# Side-chain swaps in a minibinder for ribonuclease VapC

Our target was the bacterial ribonuclease VapC: MKRFLVDTNIPSELTRERPDLRIADFLNRTPQGNILLSVMTIGEICKGIDTLPVSRKRTELQQWLDGDVRHWFAGRILPITEEVAERWGRLAADAKLSGRPLALVDGLIAATALEHDLVLVTRNTRDFANLGVDLLNPWEL

Our first template was this minibinder: DRFLYAFYHADFESDFDAEVFFLAYIIYRLPGGEHQRAARRIMRLILNGDEGLEENAAEYEAEDRRLD

This is the structural model for those sequences.
């Protein structure tokens, strides 16, 4: 049974030219316990919330992150361990030597997926190309 | 599924809004009980920004059951 690391980093300017209902089918078939997050995803959401002005939206999102998200993903939010960090270092060096940009957060997410033998679920497969990680784009199943 | 349609066609104000929406959609579509209701509320907040959604929660929950 494959386990999945979900990358929620989705650029708002991506085209929506290929709608596909298969993401709902994928999620319906995938056991809850096989969907994991990186601590980096939590960090990115925290950054986004703290960047918002004081508002009802900011408060609602903070409460949701602290409650529903953390509880629903309890035990399935993967840390950046020494092993993940070391793997990231190898990925980053290879990217530098080959002249391909690798954003820090993307590299840490890919290293997490590689270290735990996870399939990385992402809409941005080009950002993760040639890193040796198994990719799944649910928008193109 | 109107949330999937909205995700494909919405003009999100930011990358952050899109990221939050997708995470909420994951929770919404996976078997998870009470967390699905919270996820629906978050997706509506991202799409509409309407502070009144919580004041009409019962009405929206009835509507959501028809759509599920």
């Amino acid at each position: 049974m494959k386990r999945f690391l979900v990358d929620t980093n989705i650029p708002s300017e991506l085209t929506r030219e290929r709608p596909d209902l298969r993401i709902a089918d994928f999620l319906n078939r995938t056991p809850q316990g096989n969907i994991l997050l990186s601590v980096m995803t939590i960090g990115e959401i925290c950054k986004g919330i703290d960047t918002l002005p004081v508002s009802r939206k900011r408060t609602e999102l903070q409460q949701w992150l602290d409650g529903d998200v953390r509880h629903w993903f309890a035990g399935r939010i993967l840390p950046i361990t020494e092993e993940v960090a070391e793997r990231w270092g190898r990925l980053a060096a290879d990217a530098k030597l080959s002249g391909r940009p690798l954003a820090l957060v993307d590299g840490l997410i890919a290293a997490t997926a590689l270290e735990h033998d996870l399939v990385l679920v992402t809409r941005n497969t080009r950002d993760f190309a040639n890193l040796g990680v198994d990719l799944l784009n649910p928008w193109e199943l | 599924d109107r949330f999937l349609y909205a995700f494909y066609h919405a003009d999100f104000e930011s990358d952050f809004d899109a990221e939050v929406f997708f995470l909420a959609y994951i929770i919404y579509r996976l078997p998870g009980g009470e967390h699905q209701r919270a996820a629906r509320r978050i997706m509506r907040l991202i799409l509409n920004g309407d502070e009144g959604l919580e004041e009409n929660a019962a009405e929206y929950e009835a509507e959501d059951r028809r759509l599920d």

Nobody measured binding here; every structure and outcome was a computed prediction.

## I42G

For the I42G variant, predicted affinity declined. In binder helix 3, isoleucine had rested against the target's L61 and W64, whereas glycine only grazed W64. Removing that hydrophobic side chain probably hurt, and glycine may also have loosened the helix.

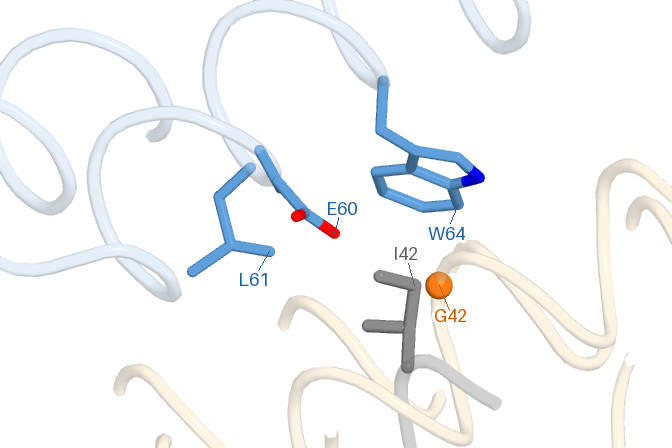
I42G beside target E60, L61 and W64, with the old side chain gray, the new orange and target residues blue. Each close-up shows one of several predicted models, with close polar atoms joined by dashes; a bond that most other predictions lack is treated as absent in the text.

## D15Y+I42L

Now, when it came to D15Y+I42L, modelled binding got worse. In binder helix 2, D15 had hydrogen-bonded to the target's S12 and touched P11; tyrosine merely leaned on S12. Leucine at position 42 still reached target L61 and W64. That made the lost hydrogen bonds a plausible cause, though neither swap was tested alone.

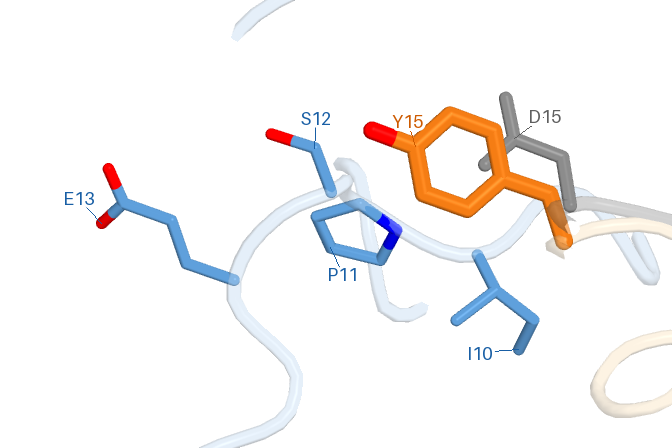
D15Y beside target I10, P11, S12 and E13.

## R41N+E51V

The R41N+E51V variant was predicted to bind about as tightly as the template. Asparagine in helix 3 gave up a salt bridge to the target's E60, while position 51, in helix 4, had no lasting contact before or after. The bridge appeared dispensable.

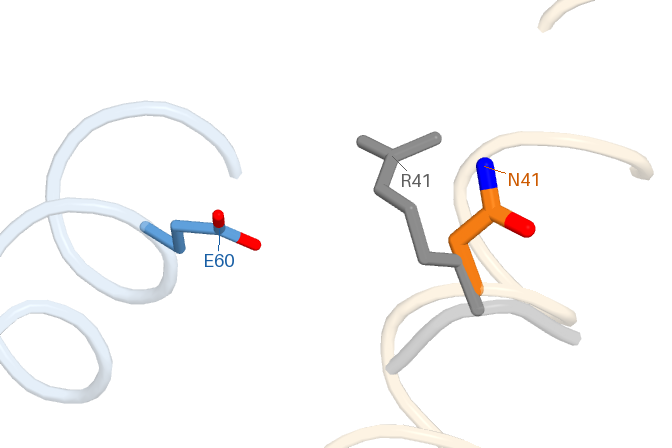
R41N beside target E60.

## F7L+A38R

For F7L+A38R, computed affinity held steady. In helix 1, leucine kept phenylalanine's contact with the target's W139 and traded I10 for I23. In helix 3, arginine added a salt bridge to target D68, which alanine had only touched. Complementary charges brought no net gain in this pair.

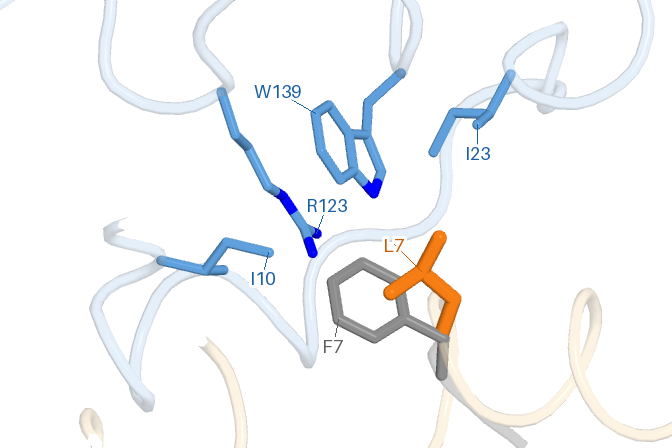
F7L among target I10, I23, R123 and W139.

## R29L+A39W

With R29L+A39W, predicted binding got worse. Binder R29, in helix 2, had lain against the target's L27, and binder A39, in helix 3, had brushed target W64. Neither replacement found a stable partner on VapC, so the added hydrophobic surface apparently went unused there.

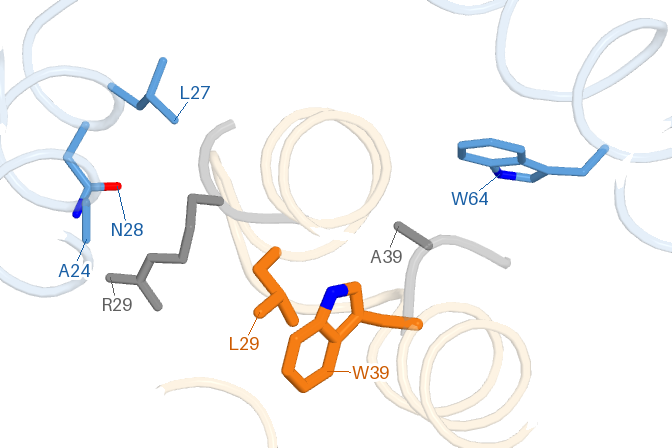
R29L+A39W with target A24, L27, N28 and W64.

## F7M+D50P

The F7M+D50P variant was expected to bind more tightly than the template, and took its place. Methionine in helix 1 met the target's I23 instead of I10 and W139. In helix 4, proline settled against target R56, where aspartate had made no lasting contact. Either the flexible methionine or the rigid proline could have supplied the gain.

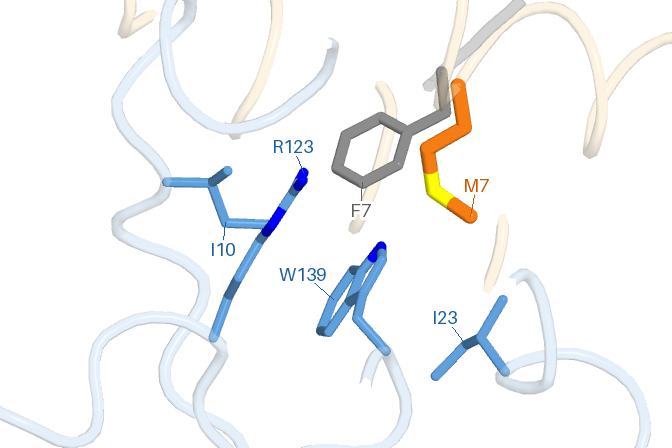
F7M among target I10, I23, R123 and W139.

## Y8W+A24K

For Y8W+A24K, predicted affinity declined sharply. In helix 1, Y8 had touched the target's R18, P19, D20 and W139 and hydrogen-bonded to the D20 backbone. Binder A24, in helix 2, had sat against target W64.

The variant could not be placed reliably, so its contacts were unknown. Losing tyrosine's hydroxyl, or crowding a charged lysine into alanine's space, might have been responsible.

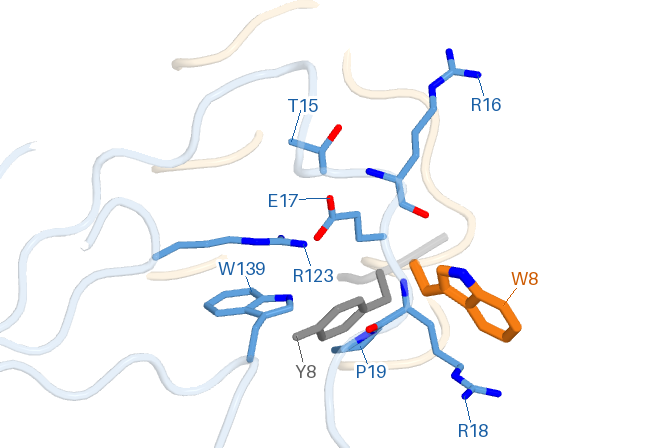
Y8W near target R18, P19 and W139.

## D15Q+A38V

When it came to D15Q+A38V, modelled binding stayed where it was. Glutamine exchanged aspartate's hydrogen bonds to target S12 for one to the I10 backbone, and valine touched target D68 as alanine had. Unlike the earlier tyrosine, glutamine offered a substitute hydrogen bond, which may have been enough.

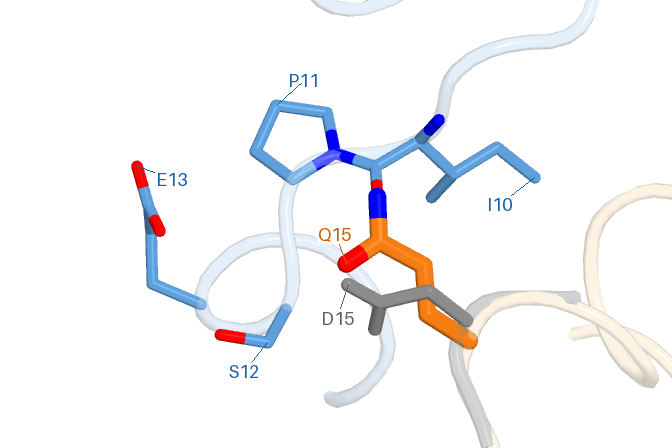
D15Q beside target I10, P11, S12 and E13.

## M7L+A18R

The M7L+A18R variant bound more tightly in the prediction and became the template. In helix 2, alanine had scarcely reached the target's I10 and S12, whereas the long arginine lay against both. Leucine retained only a trace of methionine's contact with target I23. The contacts pointed toward arginine, but the pairing left the credit unsettled.

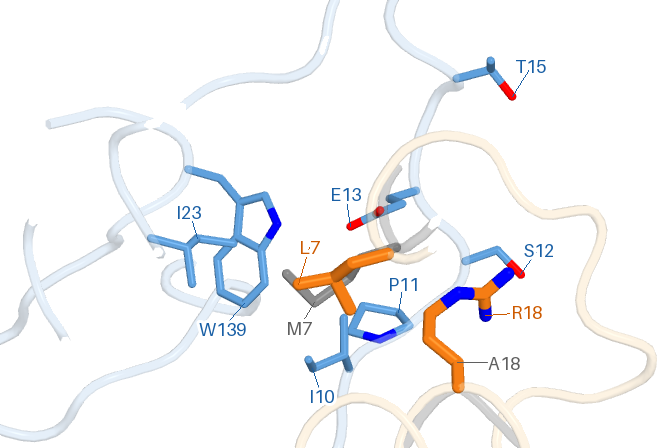
M7L+A18R with target I10, S12, I23 and W139.

## P31A

For P31A, computed affinity improved, and the swap joined the template. Proline, in the loop after helix 2, had made no sustained contact; alanine nestled against the target's W72. Binder L23 also regained a contact with target L37. Here the credit belonged to one swap, perhaps because a freer backbone let the loop approach the aromatic ring.

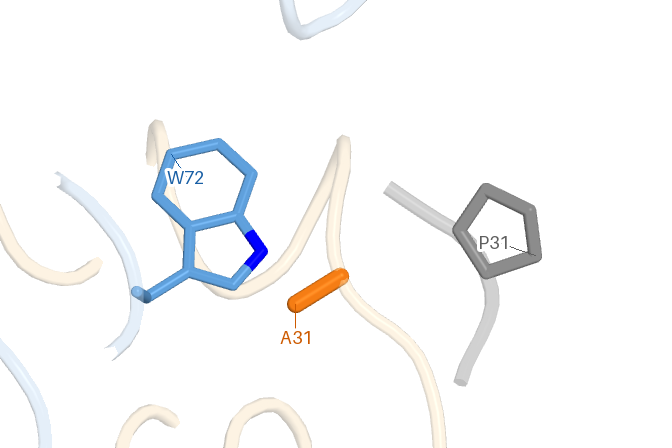
P31A beside target W72, with the old binder laid onto the new pose.

## Y25R+L45M

Now, with Y25R+L45M, predicted binding got much worse. In helix 2, tyrosine had pressed on the target's L27, while arginine only skimmed target A24 and L27. In helix 3, methionine kept leucine's contacts with target K57 and E60 and added L61. Replacing an aromatic ring with a charge beside L27 seemed the likelier problem, though it was not isolated.

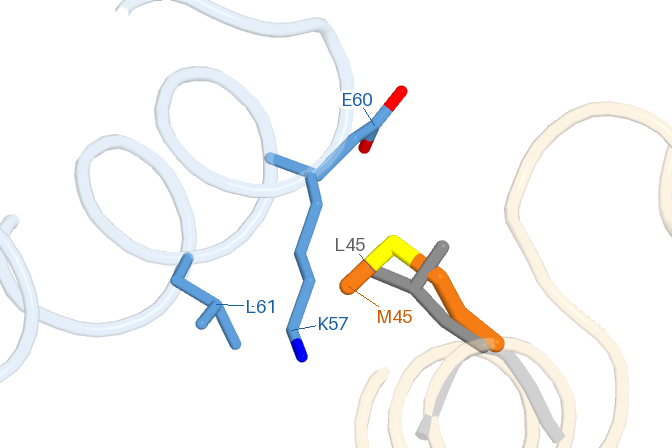
L45M beside target K57, E60 and L61.

## L30E+L45F

The L30E+L45F variant was modelled as binding less tightly than the template. At the end of helix 2, glutamate kept the target's W72 and gained I35, but lost L27 and Q32. Phenylalanine at position 45 added target R56, while binder P50 lost it. A carboxylate in nonpolar surroundings, or the bulkier ring, could have explained the drop.

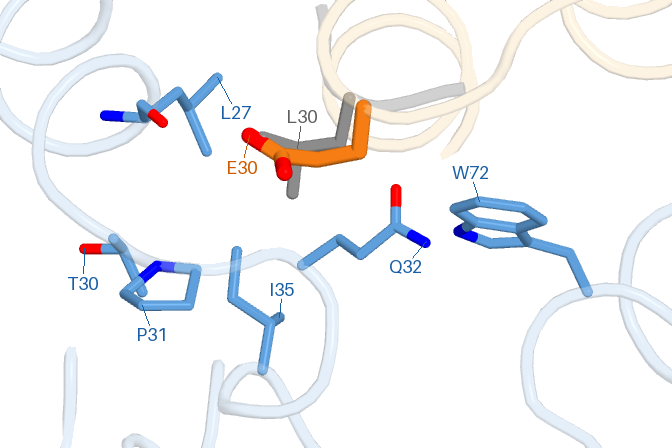
L30E among target L27, Q32, I35 and W72.

## L7Y+E34Y

For L7Y+E34Y, expected affinity declined. Leucine at position 7 had brushed the target's I23 and W139, and tyrosine brushed I10, R123 and W139. Position 34, in helix 3, only grazed target D68 either way, although binder A38 lost its contact there. These small shifts did not clearly explain the result.

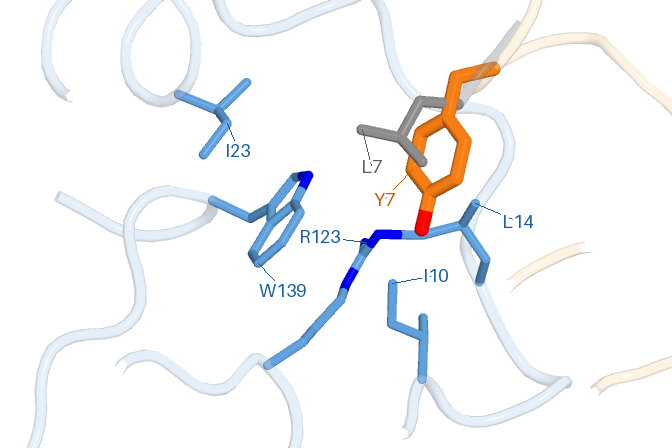
L7Y among target I10, I23, R123 and W139.

## I26N+A31Y

When it came to I26N+A31Y, computed binding got far worse. In helix 2, isoleucine had bridged the target's V6 and L27; asparagine kept only L27. The loop tyrosine retained alanine's contact with target W72 and made hydrogen bonds to Q32, W72 and R76, yet binder L23, I27 and L30 all lost contacts. The new bonds apparently could not repay the disturbed packing.

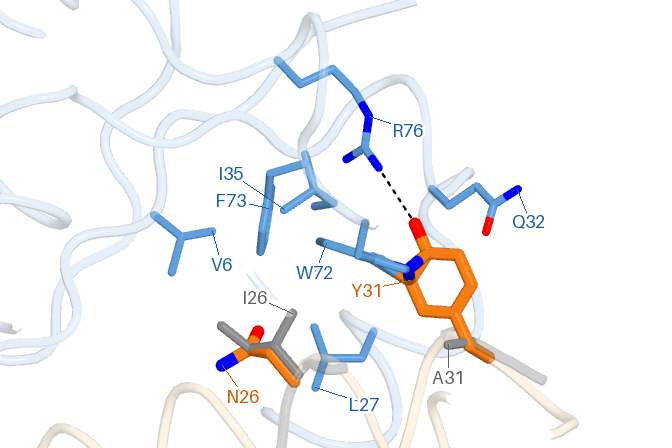
I26N+A31Y with target V6, L27, Q32, W72 and R76.

## I26E+P50Q

The I26E+P50Q variant was predicted to bind far less tightly than the template. Glutamate still touched the target's V6 and L27, while glutamine lost proline's contact with target R56. Burying a charge is usually costly even when contacts survive. Both polar swaps at position 26 accompanied large losses, suggesting a hydrophobic requirement, although each came with another swap.

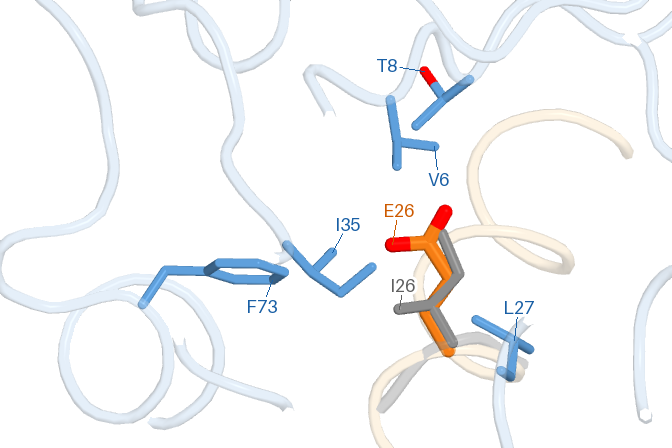
I26E among target V6, L27, I35 and F73.

## H9Y+E51D

For H9Y+E51D, modelled affinity held steady, and the template stayed. In helix 1, tyrosine touched the target's P19 as histidine had, and position 51 again made no lasting contact. Either ring seemed adequate beside that proline.

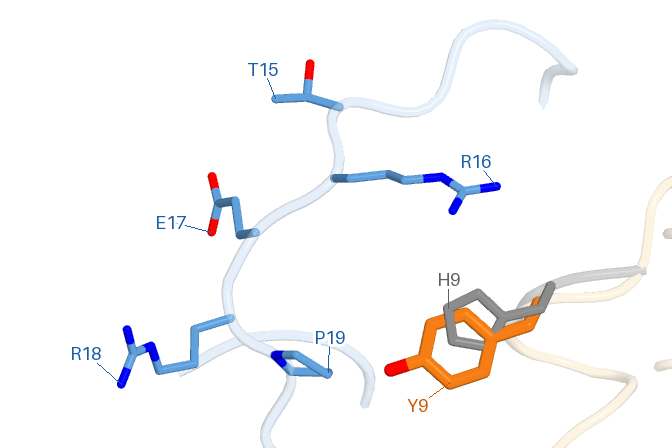
H9Y near target R16, R18 and P19.

## F7L+A18R+P31A+D50P

The best design overall carried these four swaps, with position 7 having passed through methionine, and was predicted to bind far better than the start.

Its sequence was: DRFLYALYHADFESDFDREVFFLAYIIYRLAGGEHQRAARRIMRLILNGPEGLEENAAEYEAEDRRLD

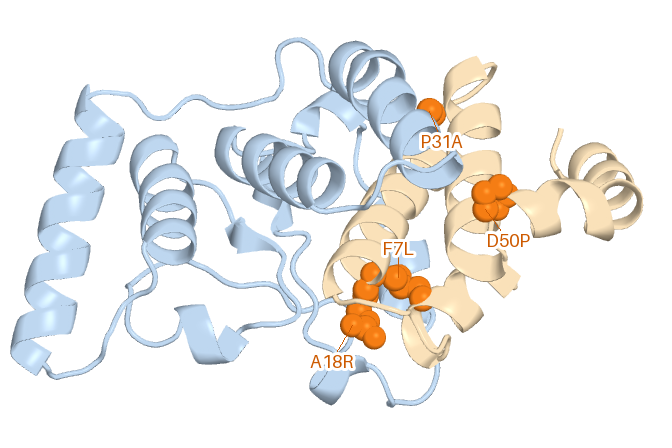
The whole final complex, with VapC pale blue, the binder pale orange and side chains differing from the start as orange spheres.

So what did this target want? The predictions favored a largely hydrophobic face on binder helix 2. F16 lay against the target's I45, I49, L52 and L61, and F22 against its V6, I10, I23 and W139. Binder L23 and I27 met target W64, V69 and F73. Those four were never swapped, so their case rested on contacts alone. Around target L27, the favored binder residues were aromatic Y25, aliphatic I26 and L30, and the long R29.

Beyond that face, the predictions favored a hydrophobic side chain at binder position 42, against target L61 and W64, and alanine over proline at 31, beside target W72. Single swaps supported both. Paired swaps suggested keeping the binder's Y8, a small residue at 24, a hydrogen-bonding partner at 15, arginine at 18 and proline at 50. Positions 9, 38, 41 and 51 tolerated what was tried.

The predictions argued against glycine at 42 and, less directly, against new polar or charged side chains at 24, 25, 26 and 30. On the whole, they favored preserving hydrophobic packing over collecting extra salt bridges and hydrogen bonds.